# A nanobody against HspQ, mutation by mutation

A phenylalanine sits on a loop of HspQ, a heat shock protein from Alphaproteobacteria, offering a binder a flat, hydrophobic ring. The site around it mixes other aromatic side chains with charged ones and flexible, glycine-containing loops. The binder in this run was a 116-residue nanobody. All structures and binding outcomes described here were computed, not measured.

Target sequence: MSGKSAKYTVGQLVHNTLLGYRGVVVDVDAHFRVGRAMNAPETRGGVSSCPWYHVLVDGSADLSYVSERNLEPDAEGGPIRHPDVDKYFERLNAGGYVPRRGQVN

Starting nanobody: QVQLQESGGGLVQAGGSLRLSCAASGNTSRIYYMGWYRQAPGKEREFVAGIIGGETHYADSVKGRFTISRDNAKNTVYLQMNSLKPEDTAVYYCAAGLDPLRISYWGQGTQVTVSS

The predicted pose of the binder on its target:
Amino acid sequence: MSGKSAKYTVGQLVHNTLLGYRGVVVDVDAHFRVGRAMNAPETRGGVSSCPWYHVLVDGSADLSYVSERNLEPDAEGGPIRHPDVDKYFERLNAGGYVPRRGQVN
Amino acid sequence: QVQLQESGGGLVQAGGSLRLSCAASGNTSRIYYMGWYRQAPGKEREFVAGIIGGETHYADSVKGRFTISRDNAKNTVYLQMNSLKPEDTAVYYCAAGLDPLRISYWGQGTQVTVSS
Repeated sequence: MSGKSAKYTVGQLVHNTLLGYRGVVVDVDAHFRVGRAMNAPETRGGVSSCPWYHVLVDGSADLSYVSERNLEPDAEGGPIRHPDVDKYFERLNAGGYVPRRGQVN
Repeated sequence: QVQLQESGGGLVQAGGSLRLSCAASGNTSRIYYMGWYRQAPGKEREFVAGIIGGETHYADSVKGRFTISRDNAKNTVYLQMNSLKPEDTAVYYCAAGLDPLRISYWGQGTQVTVSS
């Protein structure tokens, strides 16, 4: 696979190395997409075309947006304390959170 | 609290250049993302360019013409706008926060007008 393959998947526990928080991935964009309209942002090749992740931030109600370069797998483990976890996920197992099948809040 | 002050806007002919500046003051220790947004009359505010962790990002409509940069010592972000077009006419706003989805501060805006 080329360098455009996403390293992290929905339900994976991650640690943000820039801001210093834990979280769980809820969505993955192949490229940076901020301020998007309904028909939003175009993809472009190059260094800036790495994946970007929507992450529920542990200990908060925040949804963050972070590039792959600033993420690593979570070494701490354990549940994410976020009010929206149950909207996206059924349960936490050894491999991470299990996404709800086909449901969207 | 953080205050953002934009400067550098003005009137310029098509094909010209402008450089916008946005100085952040106050407690900037939690400012990791800074970006530029613009709003033309009757339109929604749209993303122009952003910088976080040394990574720069641009809307497709400005790639190759605009360059964002940041001077961390001055807590200032810049937008160099080259090859300006009439469709670049808008009020340009500086934004700052933890990341592109967690913007906490906005500037008052600076008008850019590109005449044909």

Numbering runs sequentially along each chain and follows no antibody scheme. Each step was made on the baseline, the best design up to that point, and compared with it.

In the starting model, that loop residue, target Phe32, lay against the binder's Phe47, His57 and Pro100. Of the nanobody's binding loops, CDR1 reached target Leu18 and Leu19, CDR2 reached Trp52, Ser67 and Arg69, and CDR3 ran along Asp62 to Tyr65.

## Step 1: E55H

Incorporating E55H was predicted to reduce affinity. Binder Glu55, in CDR2, had formed a hydrogen bond with target Ser67 and a salt bridge with Arg69. The variant could not be placed reliably on the target. Histidine carries no negative charge, so losing the partner for Arg69 was a plausible cause.

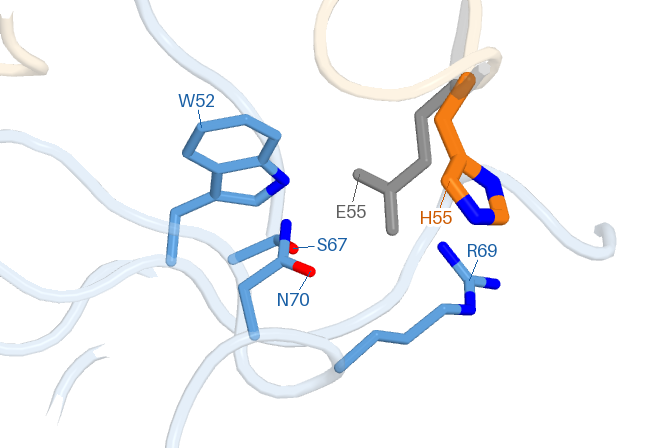
E55H laid onto the earlier pose near target Ser67 and Arg69, with the old side chain gray, the new one orange and target residues blue. The close-ups each come from a single predicted structure, whose polar contacts are dashed; the text follows the consensus of the predictions, so the two can differ.

## Step 2: Y32W

The Y32W variant had lower predicted affinity than the baseline. Binder Tyr32, in CDR1, had rested on target Leu18 and Leu19. Tryptophan might seem a natural match for leucines, but no dependable binding mode emerged, perhaps because its larger ring system did not fit.

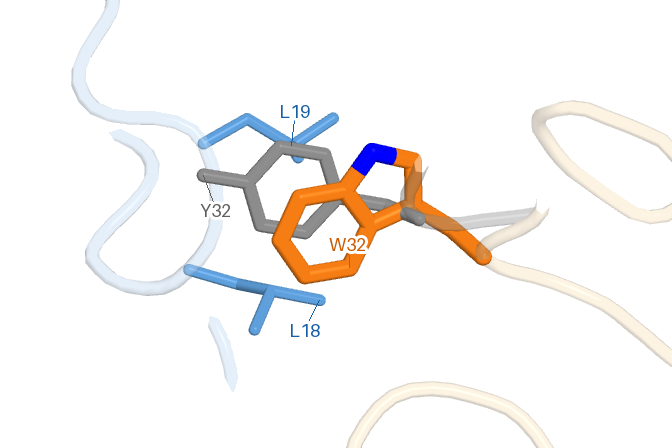
Y32W beside target Leu18 and Leu19.

## Step 3: R102F

For R102F, binding was expected to fall. Binder Arg102, in CDR3, had lain against target Asp62 and formed a salt bridge with it. Phenylalanine offers a carboxylate no comparable partner, which may explain why the complex became uncertain.

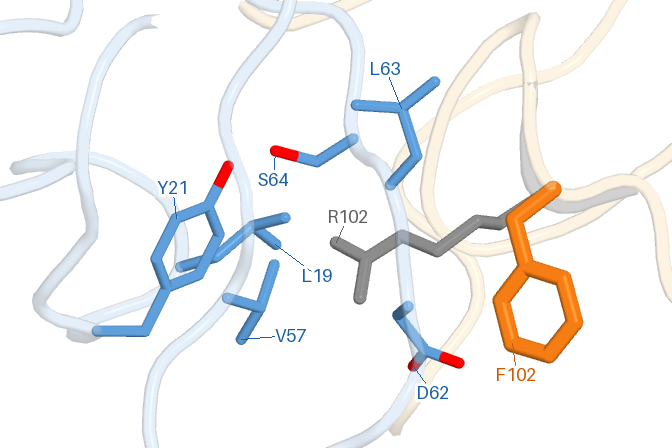
R102F laid onto the earlier pose near target Asp62, Leu63 and Ser64.

## Step 4: H57D

Carrying H57D, the nanobody was predicted to be a far stronger binder, and it became the baseline. Binder His57, in CDR2, had touched target Phe32 and Trp52. Asp57 instead lay against Phe32 and Arg33 and hydrogen-bonded to the backbone of Val34 and Gly35. A short carboxylate is well suited to accepting hydrogen bonds from a loop's backbone NH groups.

The pose also shifted. Binder Tyr33, Ile52 and Glu55 all gained contact with target Phe32, while Arg102 lost its salt bridge to Asp62. The benefit probably reflected this whole rearrangement as well as the new hydrogen bonds.

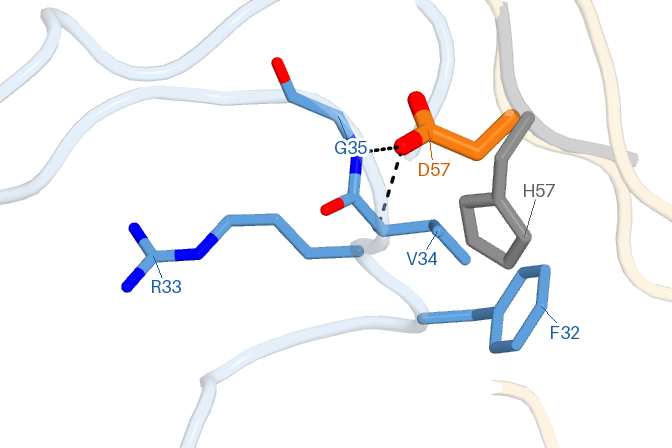
H57D by target Phe32, Arg33, Val34 and Gly35, with the old binder laid onto the new pose.

## Step 5: E55F

Predicted binding after E55F was much weaker. In the shifted pose, binder Glu55 had touched target Phe32, Ser49 and Trp52 while still pairing with Arg69. Those aromatic neighbors might have welcomed another ring, yet the variant found no convincing pose. As with histidine, the missing charge was a likely reason.

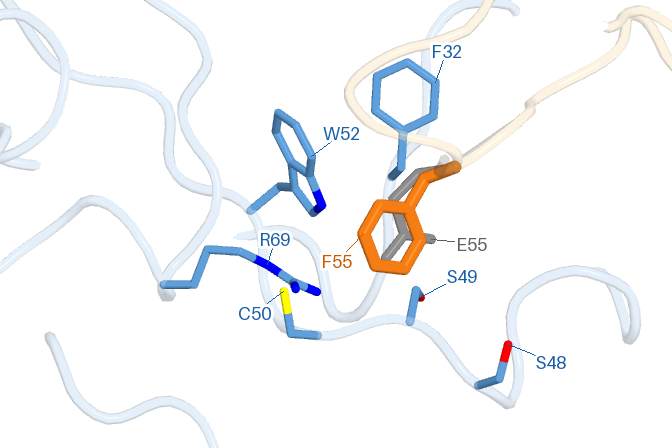
E55F laid onto the earlier pose among target Phe32, Ser49, Trp52 and Arg69.

## Step 6: G53S

With G53S, the modelled complex seemed far more loosely bound. Binder Gly53, in CDR2, had made no consistent contact with the target, yet the serine variant could not be positioned with confidence. The contacts did not explain this result.

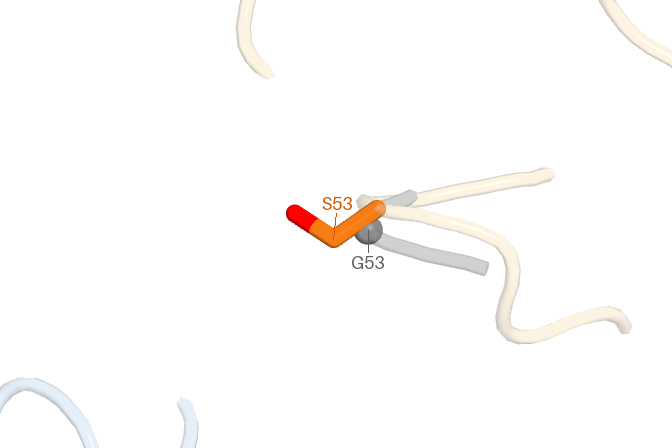
G53S laid onto the earlier pose, with no target residue close enough to be drawn.

## Step 7: E55M

Incorporating E55M was predicted to reduce affinity sharply, and the binding mode was left unresolved. Methionine is flexible and close to glutamate in size, so it could in principle have kept the packing on target Phe32 and Trp52. It could not keep the salt bridge to Arg69, which strengthened the case that binder position 55 needed an acid.

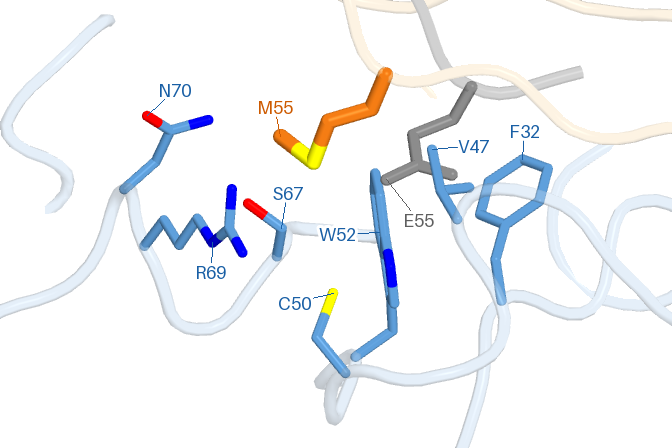
E55M near target Phe32, Trp52 and Arg69.

## Step 8: D99V

The D99V variant had much lower predicted affinity than the baseline. Binder Asp99, in CDR3, had lain along target Ser64 and Tyr65 and hydrogen-bonded to the Tyr65 backbone. Valine's side chain cannot make such a bond, which may be why no reliable pose appeared.

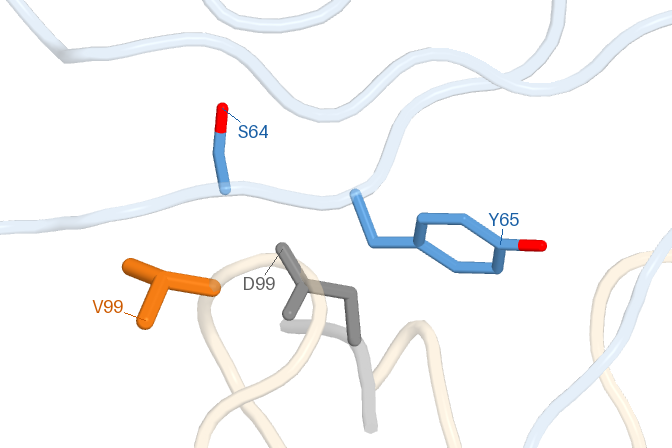
D99V laid onto the earlier pose beside target Ser64 and Tyr65.

## Step 9: Y33F

For Y33F, binding was expected to fall steeply. Binder Tyr33, in CDR1, had touched target Phe32, and the new phenylalanine still did. The losses came elsewhere: binder Phe47 lost contact with target Gly35, Asp57 lost its hydrogen bond to the Gly35 backbone, and Asp99 came away from Ser64. The tyrosine hydroxyl may have helped seat the binder indirectly, although the contacts did not show how.

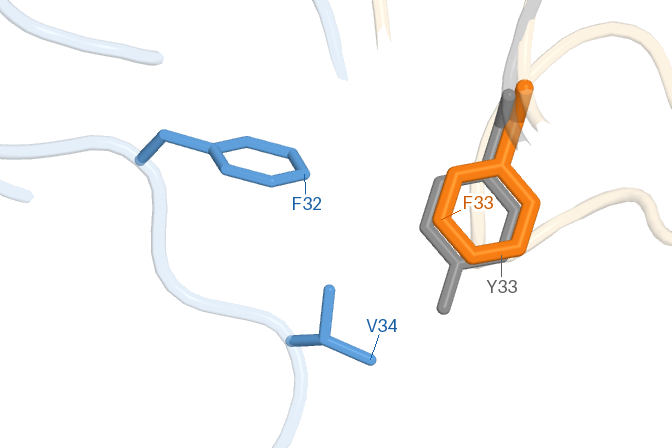
Y33F beside target Phe32 and Val34.

## Step 10: L101F

Carrying L101F, the nanobody was predicted to be a far weaker binder. Leu101, in CDR3, had nestled against target Leu63 and Tyr65, whereas the variant had no trustworthy placement. Both side chains are hydrophobic, so the rigid ring may have been hard to accommodate in this particular baseline.

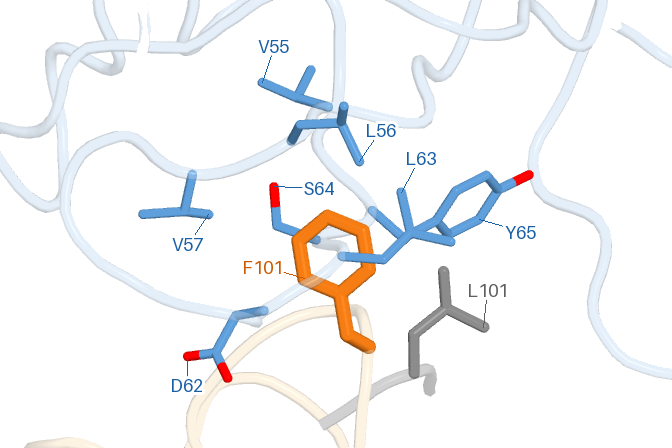
L101F laid onto the earlier pose near target Leu63 and Tyr65.

## Step 11: Y33W

Predicted binding after Y33W was much weaker. Tryptophan offered a larger surface for target Phe32 than binder Tyr33 had, but no clear complex resulted. Together with Y33F, this suggested that aromatic character was not enough and that tyrosine's particular shape and hydroxyl mattered.

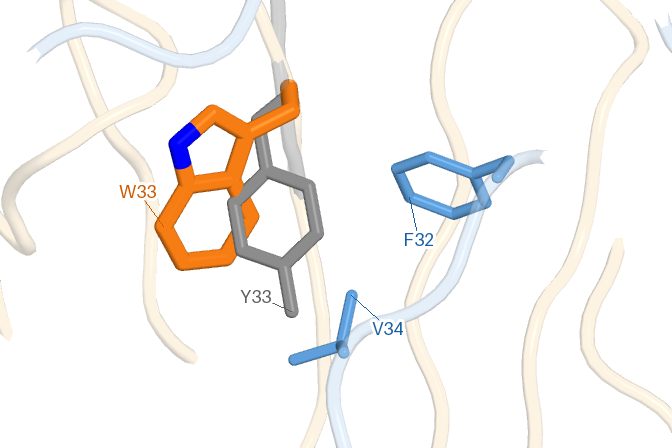
Y33W laid onto the earlier pose beside target Phe32 and Val34.

## Step 12: Y32L, E55D and L101F

With Y32L, E55D and L101F together, the modelled complex seemed more tightly bound, and this design became the baseline. Binder Leu32 kept the tyrosine's contact with target Leu19 but not with Leu18. Asp55 gave up Ser49 while retaining Phe32, Trp52 and the salt bridge to Arg69. Phe101 lay against target His54 and Tyr65, where leucine had touched Leu63 and Tyr65. Elsewhere, binder Arg102 regained its salt bridge to Asp62, and Leu98 lost contact with Leu19.

This step alone could not assign credit. L101F had fared badly by itself, so its effect apparently depended on the accompanying mutations.

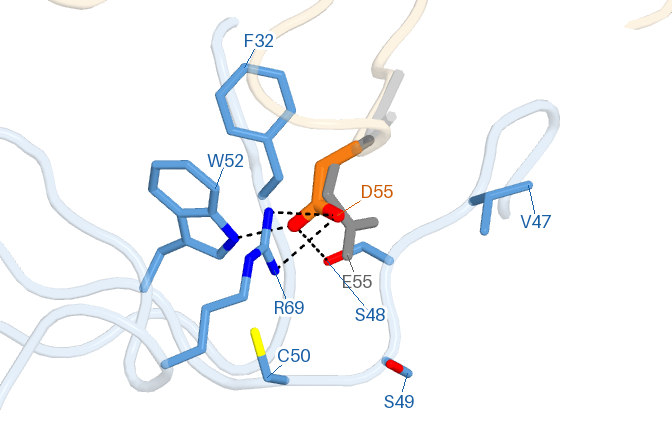
E55D, one of the mutations in this step, near target Phe32, Trp52 and Arg69.

## Step 13: I52F

Incorporating I52F was predicted to leave affinity about the same, and the baseline kept isoleucine. In CDR2, binder Ile52 and its replacement both touched target Phe32 and Trp52. Either hydrophobic side chain seemed able to cover these rings, with no evident reward for extra size.

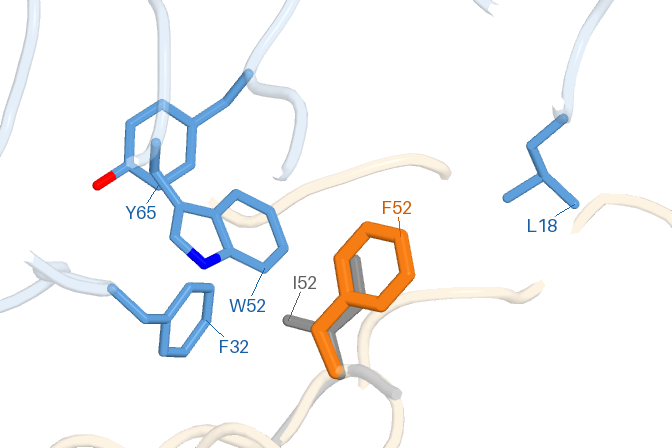
I52F near target Phe32 and Trp52.

## Step 14: F101A

The F101A variant had much lower predicted affinity than the baseline. Binder Phe101 had covered target His54 and Tyr65, whereas alanine only grazed Leu63. A methyl group probably left too much of this surface bare. That argued for a substantial side chain here, without showing that phenylalanine was better than leucine.

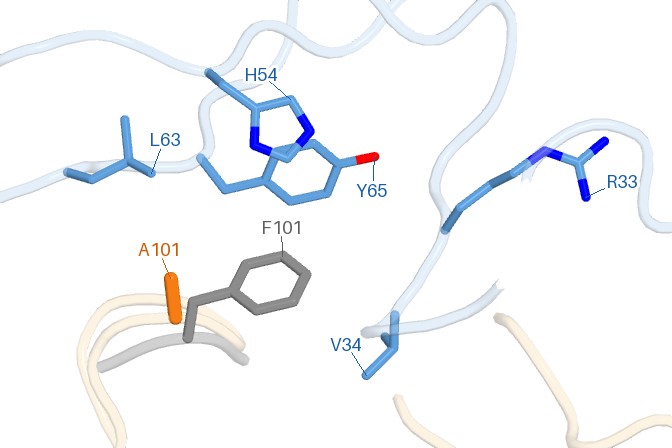
F101A near target His54, Leu63 and Tyr65.

## Step 15: G54F, D57E and Y58W

For G54F, D57E and Y58W together, binding was expected to fall steeply, and the pose became uncertain. All three lay in CDR2. Binder Gly54 had no regular target contact, Asp57 had touched target Phe32 and Arg33 and hydrogen-bonded to the Val34 backbone, and Tyr58 had brushed Gly45. Each replacement was larger, so crowding or a misplaced carboxylate was plausible, but no single mutation could be blamed.

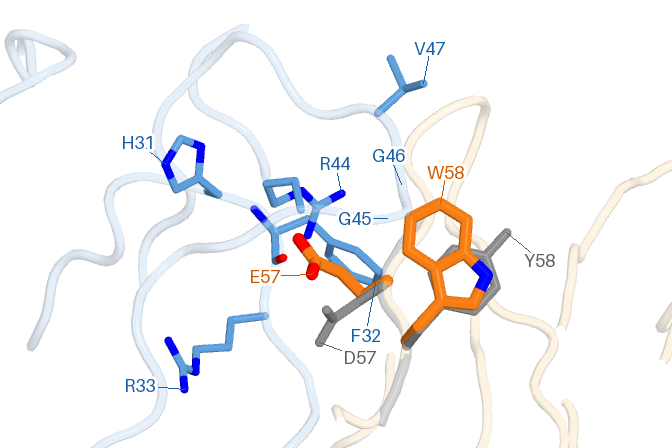
D57E and Y58W laid onto the earlier pose near target Phe32, Arg33 and Gly45.

## Step 16: D55E

Carrying D55E, the nanobody was predicted to be a weaker binder. Like Asp55, the restored glutamate touched target Phe32 and Trp52 and paired with Arg69, so the contacts did not explain the difference. The shorter acid may simply have fitted with less strain. This reversal isolated one mutation from step 12 and supported aspartate in this background.

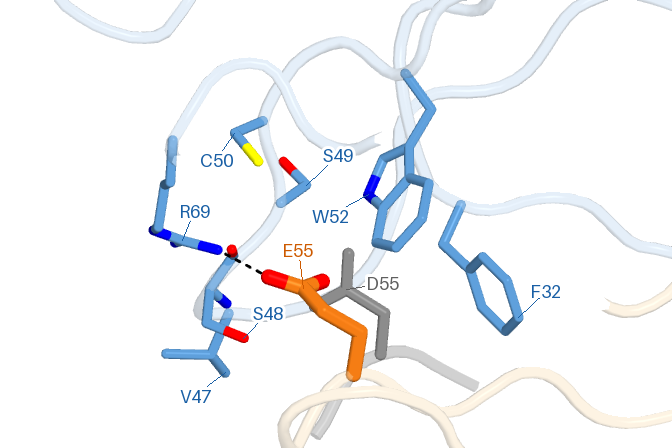
D55E near target Phe32, Trp52 and Arg69.

## Step 17: D55E, D57G and P100R

Predicted binding after D55E, D57G and P100R was much weaker, with no credible pose. D55E had already been unfavorable alone. D57G removed the binder side chain that bonded to the target Val34 backbone. P100R put a long, charged residue in CDR3 where proline had fitted against target Phe32, Val34 and Tyr65. Either could have deepened the loss, but their effects were not separated.

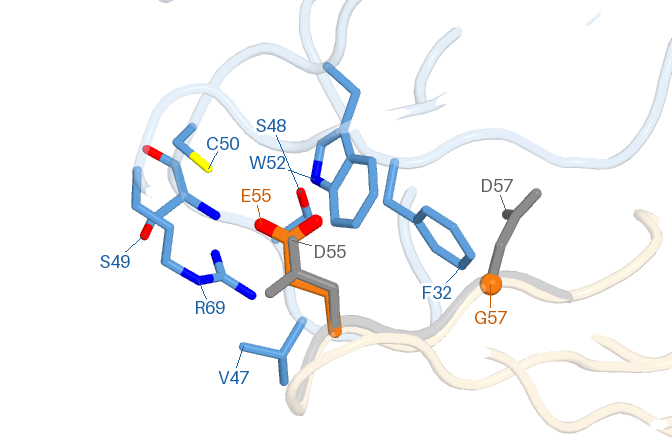
D55E and D57G laid onto the earlier pose, with target Phe32, Trp52 and Arg69 drawn.

## Step 18: G53E

With G53E, the modelled complex seemed more tightly bound, and the mutation was kept. Where binder Gly53 had made no lasting contact, glutamate hydrogen-bonded to target Ser67 and Asn70 and formed a salt bridge with Arg69. Binder Lys63, in the framework, also gained contact with target Gly45. Glutamate probably had the reach and charge that serine lacked, although serine had been tried on an earlier baseline.

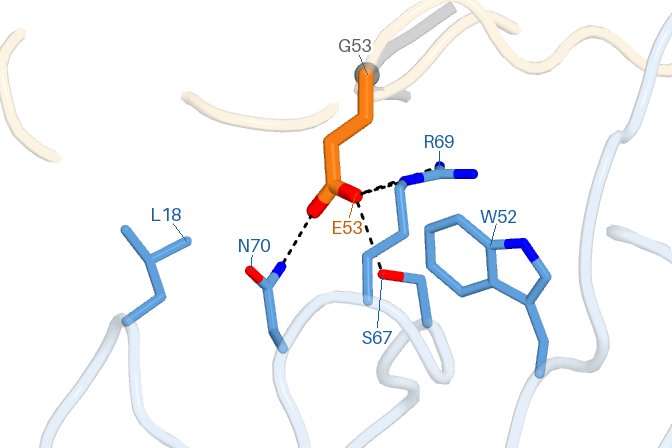
G53E near target Ser67, Arg69 and Asn70.

## The final design

The best design came from step 18 and carried Y32L, G53E, E55D, H57D and L101F. It was predicted to bind far better than the starting nanobody, and its interface was modelled with confidence.

Final nanobody: QVQLQESGGGLVQAGGSLRLSCAASGNTSRILYMGWYRQAPGKEREFVAGIIEGDTDYADSVKGRFTISRDNAKNTVYLQMNSLKPEDTAVYYCAAGLDPFRISYWGQGTQVTVSS

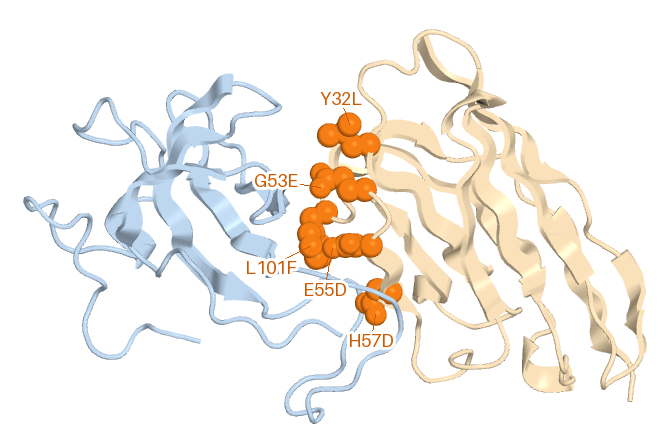
The final complex, with the target pale blue, the binder pale orange and side chains that differ from the start shown as orange spheres.

## What HspQ wants from a binder

The predictions favored a binder that surrounded target Phe32, using Tyr33, Ile52, Asp55, Asp57 and Pro100. Tyrosine was preferred at binder position 33, while position 52 accepted isoleucine or phenylalanine.

They also favored well-placed acids in CDR2. Glu53 and Asp55 shared target Arg69, with Asp55 also hydrogen-bonding to Ser48 and Trp52 in the final model. Asp57, whose introduction brought the one large predicted gain, held the backbone of target Val34. Nearby, binder Thr56 hydrogen-bonded to the backbone of Val47, though it was never varied.

In CDR3, the favored arrangement was Asp99 bonding to the target Tyr65 backbone, a sizeable hydrophobic residue at 101 covering Tyr65, and Arg102 facing Asp62. Phenylalanine suited position 101 only alongside other mutations.

The predictions argued against removing the charge at binder positions 55, 99 or 102, against tryptophan at 32 or 33, and against phenylalanine at 33, serine at 53 or alanine at 101. Although the site was rich in aromatic residues, no lone mutation to an aromatic side chain improved predicted binding, and every step that was kept placed an acid in CDR2.